The target is a DUF211 domain-containing protein from the TACK group.

Target sequence: MVLDVVKPHDPDIIEIADALSKLEGVKRVDVEVRDYDTNIERLRLVIEGRDLDEDDIVELIRYYGGNVASIDGVTVESEEGGK

Starting binder sequence: SEEARRIVKELGKKYGGIVYIFTLSASEKDYKRVLRRVKKNLGKEGDIYILEEGDSIILIFFRKKLRKKAFKVVKELLEKKLIKLRAIVIFVDN

Modelled complex:
Amino acid sequence: MVLDVVKPHDPDIIEIADALSKLEGVKRVDVEVRDYDTNIERLRLVIEGRDLDEDDIVELIRYYGGNVASIDGVTVESEEGGK
Amino acid sequence: SEEARRIVKELGKKYGGIVYIFTLSASEKDYKRVLRRVKKNLGKEGDIYILEEGDSIILIFFRKKLRKKAFKVVKELLEKKLIKLRAIVIFVDN
Repeated sequence: MVLDVVKPHDPDIIEIADALSKLEGVKRVDVEVRDYDTNIERLRLVIEGRDLDEDDIVELIRYYGGNVASIDGVTVESEEGGK
Repeated sequence: SEEARRIVKELGKKYGGIVYIFTLSASEKDYKRVLRRVKKNLGKEGDIYILEEGDSIILIFFRKKLRKKAFKVVKELLEKKLIKLRAIVIFVDN
């Protein structure tokens, strides 16, 4: 499951990453920092595991102040020449 | 980060639990100062591996109790604009 997230600096990235790692079935949380601006962070999250509950993941991200800008779907595998 | 991947694989088997990986980068002019500060504050923990790779500094540790101390050091460097935090990776695999 791959998500693009925009959040304020507080709470810290480690707090959201740690919380996600505790969700049932989660085996890997990868938080790539795409941009670290004055007021916001743009993150790409890769969450891997077994029998993941997508709604729980999104809700937890939102609880930590994250705005889920997109969830990578299979329909956006190849982008040549445009969005 | 072939060395980082090897460390995670070998030591992850020993601890059988959680692995934290913090990847930082610094400019050429700041890199040595940043590395020195990271080693001074975290290098004495014994359970935190500090790897150098290009413009990057990679922290690897296997104890949950170290995550906040490690991130506090990283956050201070971020706030002083001495580094970029590229990634945090957590493996939860037994």

All structures and changes in binding described here are predictions from a computational model, not measurements.

Trial 1 tries Y20->K and I88->D on the starting binder, our first baseline; binding to the target drops sharply, per the model. On the binder's first strand, Y20 rests against target I14 and hydrogen-bonds to target D18, and lysine keeps only the I14 contact. On the fourth strand, I88 lies against target I13 and pairs its backbone with target V31. Aspartate does neither, and instead forms a salt bridge with target R28 beside the like charge of target D30. The pose shifts, and the binder's third helix loses some packing on target D12, I14 and D18. Replacing nonpolar surface with charges probably explains the loss, though the two mutations cannot be judged separately. Neither is kept.

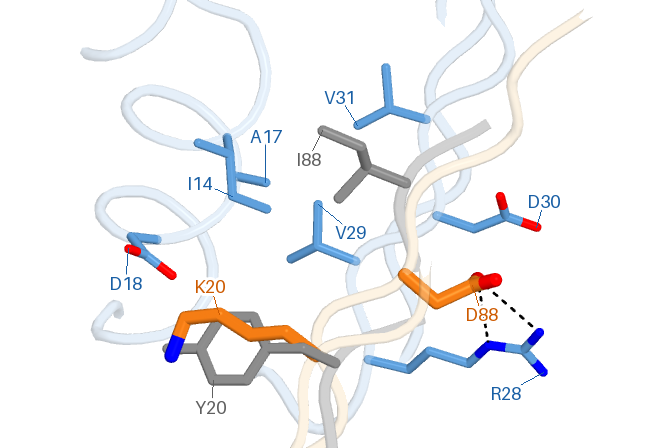
Binder mutations Y20->K and I88->D near target I14, D18, R28 and D30, with old side chains in gray, new ones in orange and target residues in blue. These views use one predicted model apiece and draw its polar contacts as dashes; the text goes by what most predictions agree on, which may be fewer bonds.

In trial 2, the predicted effect of F71->Y and L85->F on affinity is beneficial. Binder position 71, on the third helix, covers target D12, I13 and I14 with either ring. Position 85, on the fourth strand, still lies against target V33, but now takes over the backbone hydrogen bond to V33 from binder R86. This suggests that the strand pairing has slipped by one residue, which matters because neighboring side chains on a strand point in opposite directions. In the shifted pose, binder I88 leaves target I13, binder R67 gains a salt bridge with target E15, and binder E79 meets target Y36. The gain may come from this rearrangement as a whole. Both mutations enter the baseline.

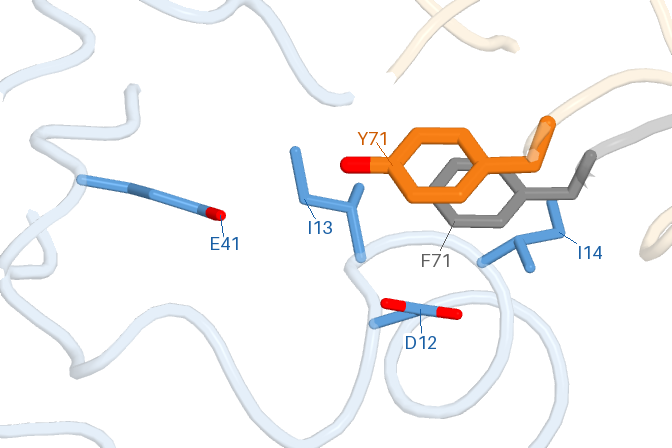
Binder mutation F71->Y beside target D12, I13 and I14.

Trial 3, R5->E, is expected to improve binding. This position on the binder's first helix has no lasting contact with the target before or after, so the contacts do not explain the result. An effect on the binder's own fold or overall charge is possible. E5 is carried forward.

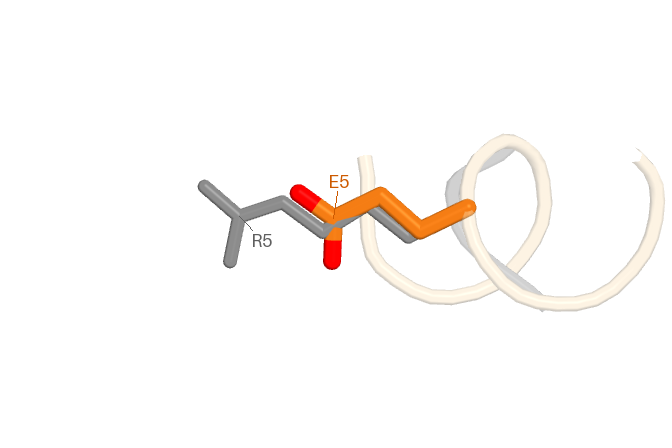
Binder mutation R5->E, with no target residue near enough to be shown.

Trial 4, L78->M, is likely a wash for predicted binding. On the binder's third helix, L78 leans on target Y36. The longer, more flexible methionine keeps that contact and also reaches target V33, while binder R67 loses its salt bridge with target D18. These changes may offset each other, or both may be minor. The baseline keeps leucine.

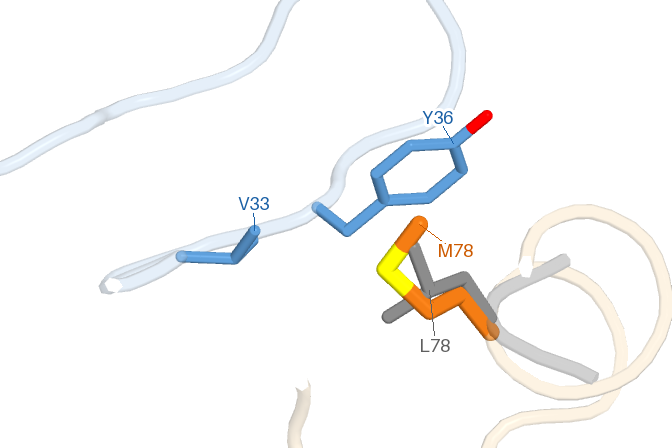
Binder mutation L78->M beside target V33 and Y36.

Trial 5 tries D93->W, and modelled binding drops. The residue sits in a loop at the binder's C-terminal end and only grazes target K27, whether it is aspartate or tryptophan. The contacts offer no clear cause, although a large hydrophobic ring with little to cover may be a poor exchange for a negative charge near a lysine. D93 stays.

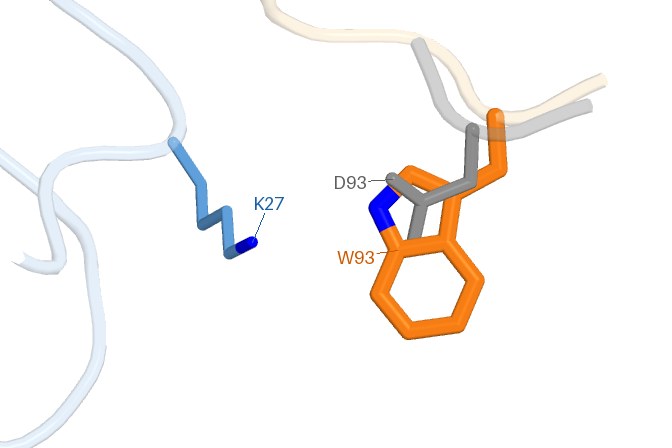
Binder mutation D93->W near target K27.

In trial 6, K81->H and F85->Y together have no expected effect on affinity. Binder K81, in a loop, hydrogen-bonds to the backbone of target Y36, whereas histidine only brushes that residue. On the fourth strand, Y85 preserves both the packing and the backbone bond with target V33 and adds contact with target I13. The site appears to have room for a hydroxyl on the ring, though a gain at one position could hide a loss at the other. The baseline is unchanged.

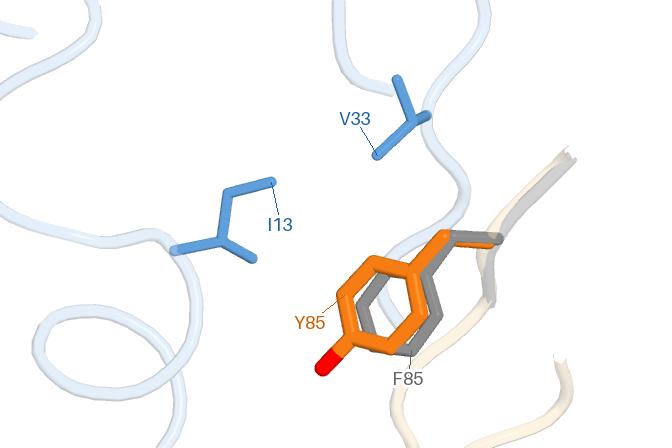
Binder mutation F85->Y beside target I13 and V33.

Trial 7, F85->W, is expected to weaken binding. Tryptophan gives up the phenylalanine's contacts with target V33, lying instead against target D12 and I13 and hydrogen-bonding to D12. The pose moves, and the backbone bond to V33 returns to binder R86, as in the starting design. Salt bridges from binder K64 to target D18 and from binder R67 to target E15 are lost. The double ring is probably too large for the place that phenylalanine and tyrosine occupy. F85 remains.

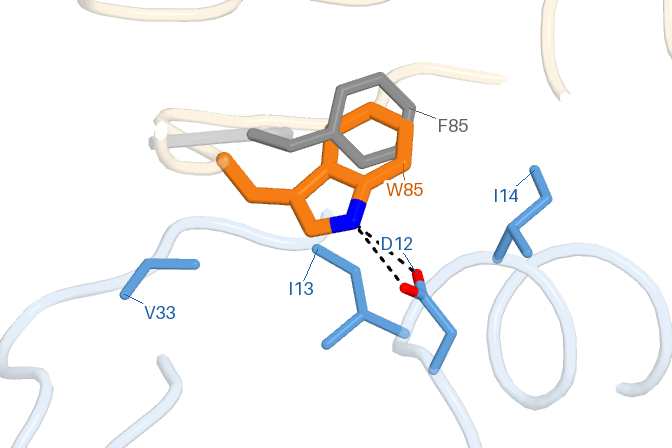
Binder mutation F85->W near target D12, I13, I14 and V33, with the old binder laid onto the new pose.

Trial 8, K68->H with I88->D, is likely a setback, according to the model. On the binder's third helix, K68 scarcely reaches target E15, while histidine rests against it and forms a hydrogen bond. In the current pose, binder I88 lies across target R28 and D30. Aspartate there makes a salt bridge with R28 but also sits against the negative D30. That repulsion, along with aspartate's poor fit to strands, may outweigh the new polar bonds. I88->D has now appeared in two unfavorable pairs, though never alone. Both mutations are discarded.

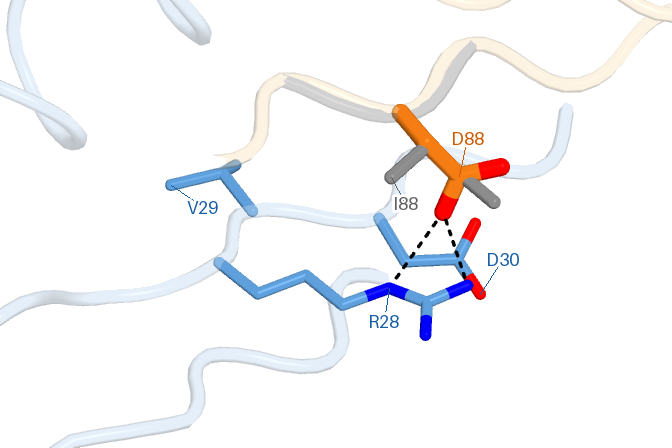
Binder mutation I88->D beside target R28, V29 and D30.

In trial 9, the computed effect of E79->D and R86->H on affinity is detrimental. On the binder's third helix, E79 lies against target Y36, and the shorter aspartate trades that packing for a hydrogen bond. On the fourth strand, R86 forms a salt bridge with target D30 and touches target E32, at the price of being near the positive target R28. Histidine, mostly uncharged, avoids that repulsion and touches both acids, but replaces the bridge with a hydrogen bond. Binder K75 also loses its salt bridge with target D10. Poorer charge pairing is a plausible cause, and the baseline stands.

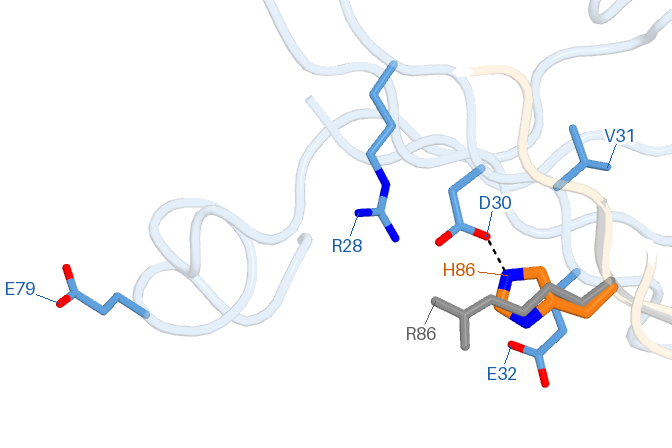
Binder mutation R86->H beside target R28, D30 and E32.

Trial 10, I88->V, is expected to leave binding as it is. Valine is one carbon smaller than isoleucine, but it is also nonpolar and beta-branched, a shape that suits strands, and it still covers target R28 and D30. Elsewhere, binder R86 gains packing against target D30, and binder R67 loses its bridge to target D18. The extra carbon seems dispensable, but with nothing gained the baseline keeps I88.

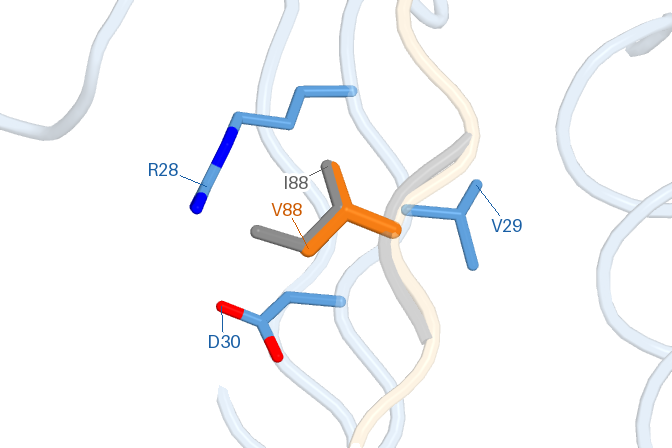
Binder mutation I88->V beside target R28, V29 and D30.

Trial 11 tries Y20->D with I90->D; binding falls, per the model. On the binder's first strand, the short aspartate loses the tyrosine's contacts with target I14 and D18, and nearby binder F22 also comes away from I14. On the fourth strand, D90 touches target R28 as isoleucine does, without forming a salt bridge. Binder V89 loses contact with target S21, and binder R67 loses its bridge to target E15. Uncovering the hydrophobic I14 probably contributes, and two aspartates may also unsettle the binder's sheet. Neither is kept.

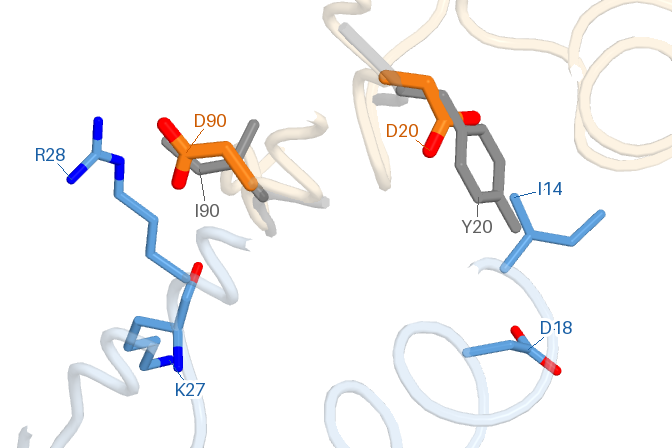
Binder mutations Y20->D and I90->D with target I14, D18, K27 and R28.

Trial 12, K81->R with V89->L, is likely an improvement in predicted binding. In the binder's loop, arginine gives up the lysine's hydrogen bond to the backbone of target Y36 and only skims target Y36, D37 and T38. On the fourth strand, leucine keeps the valine's backbone bond to target V29 and its packing against A17 and S21 on the target's helix, and extends to target D18. Fuller packing against that helix is the more apparent explanation, though a contribution from R81 cannot be excluded. Both mutations join the baseline.

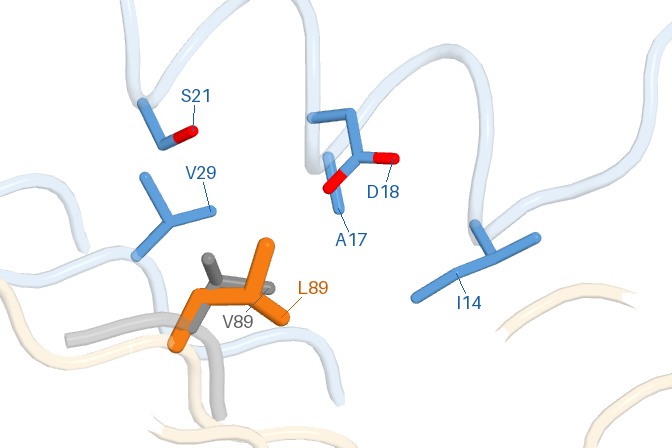
Binder mutation V89->L beside target A17, D18, S21 and V29.

In trial 13, the predicted effect of I88->S and F91->P on affinity is unfavorable. Both lie on the binder's fourth strand. Serine replaces the isoleucine's packing on target R28 and D30 with hydrogen bonds. Proline touches target S21 and K27, but the backbone bond that F91 makes with K27 disappears, consistent with proline having no amide hydrogen to donate. Salt bridges from binder R86 to target D30 and from binder R67 to target E15 also go. The new side-chain contacts apparently cannot make up for a disturbed strand pairing, and the baseline stays as it is.

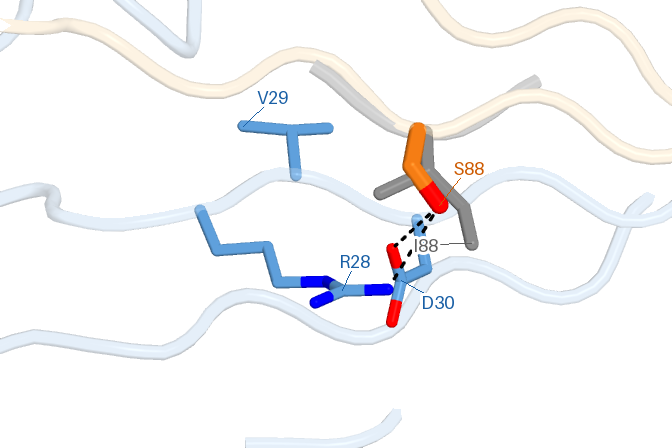
Binder mutation I88->S beside target R28, V29 and D30.

Trial 14, K75->R with L89->V, is expected to weaken binding. On the binder's third helix, K75 forms salt bridges with target D10 and D12. Arginine keeps only the D10 bridge and hydrogen-bonds to target Y36. Returning binder position 89 to valine removes its contact with target D18. Binder Y20 also loses its packing on target I14, and new contacts from binder K68 to target E15 and binder F85 to target I13 do not appear to compensate. The result fits a preference for leucine at 89, but a second mutation again clouds the comparison. K75 and L89 are retained.

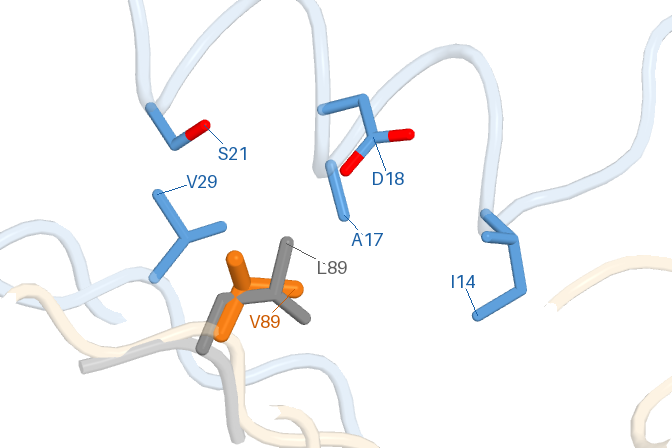
Binder mutation L89->V beside target A17, D18, S21 and V29.

Trial 15, R67->N with K68->N, is likely a setback for modelled binding. From the binder's third helix, R67 lies along target I14 and forms salt bridges with target E15 and D18. The short, neutral asparagine keeps only the I14 contact. Binder position 68 loses its marginal contact with E15, and binder Y20 no longer rests on I14. This acidic face of the target's helix seems to prefer long, positive side chains opposite it. Neither mutation is adopted.

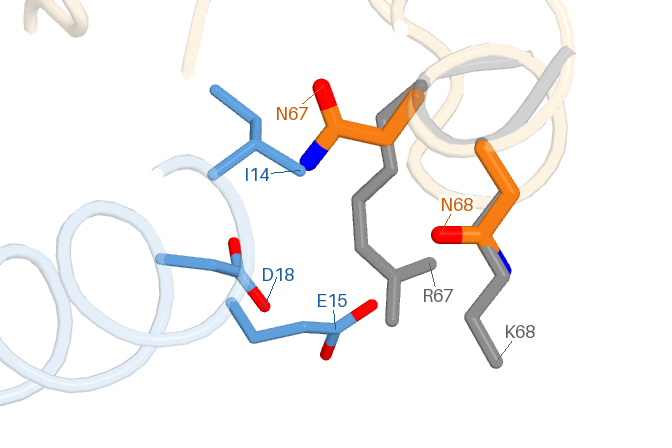
Binder mutations R67->N and K68->N near target I14, E15 and D18.

Trial 16 tries Y71->N with F91->I, and predicted binding drops sharply. On the binder's third helix, Y71 spans target D12, I13 and I14. Asparagine still touches D12 and I14 and adds a hydrogen bond to D12, but it leaves I13. On the fourth strand, I91 keeps the phenylalanine's packing and backbone bond with target K27 and adds contacts with target S21 and V26. Binder R67 loses its bridge to target E15. Since position 91 gives up no contact, losing the ring at 71 is the likelier cause, although the trial does not isolate it. Both mutations are discarded.

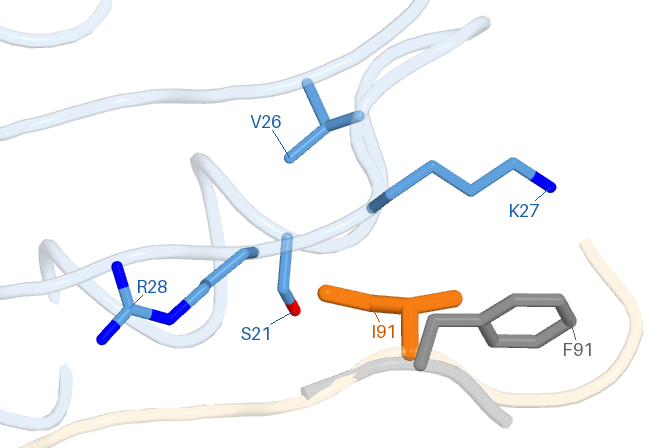
Binder mutation F91->I beside target S21, V26, K27 and R28.

The best design is the baseline from trial 12, which carries R5->E, F71->Y, K81->R, L85->F and V89->L. It is predicted to bind far better than the starting design, and its interface is modelled with confidence.

Final binder sequence: SEEAERIVKELGKKYGGIVYIFTLSASEKDYKRVLRRVKKNLGKEGDIYILEEGDSIILIFFRKKLRKKAYKVVKELLEKRLIKFRAILIFVDN

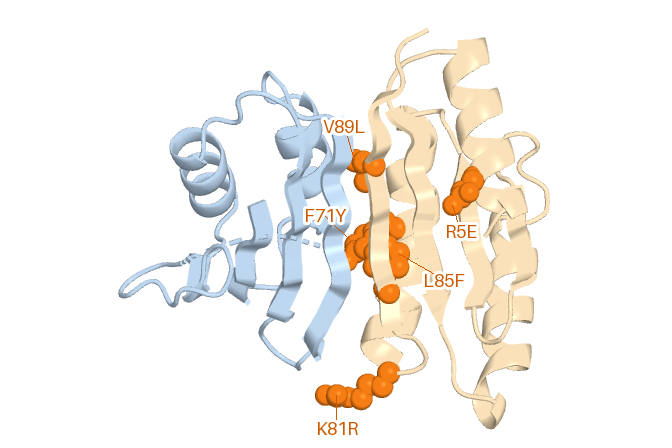
The whole final complex, with the target in pale blue, the binder in pale orange and the side chains that differ from the start as orange spheres.

Against this target, the predictions favor a binder strand that pairs with the target's strand, with binder F85, A87, L89 and F91 making backbone hydrogen bonds to target V33, V31, V29 and K27, respectively. Along the binder's strand, they favor phenylalanine at 85, with tyrosine apparently tolerated, arginine at 86 opposite target D30, isoleucine or valine at 88, and leucine at 89 against the target's helix. They also favor aromatic rings at binder positions 20, 22 and 71 to cover the hydrophobic patch at target I13 and I14, and leucine or methionine at 78 against target Y36. Positive side chains suit the acids around that patch, with binder R67 meeting target E15 and D18, and binder K75 meeting target D10 and D12. Away from the interface, glutamate is preferred to arginine at binder position 5, for reasons the contacts do not reveal.

The predictions disfavor tryptophan at binder positions 85 and 93. With less certainty, because the mutations come in pairs, they also argue against aspartate at 20, 88 or 90, proline in the pairing strand, and trading an aromatic ring or a salt bridge for a small polar side chain, even one that makes a new hydrogen bond.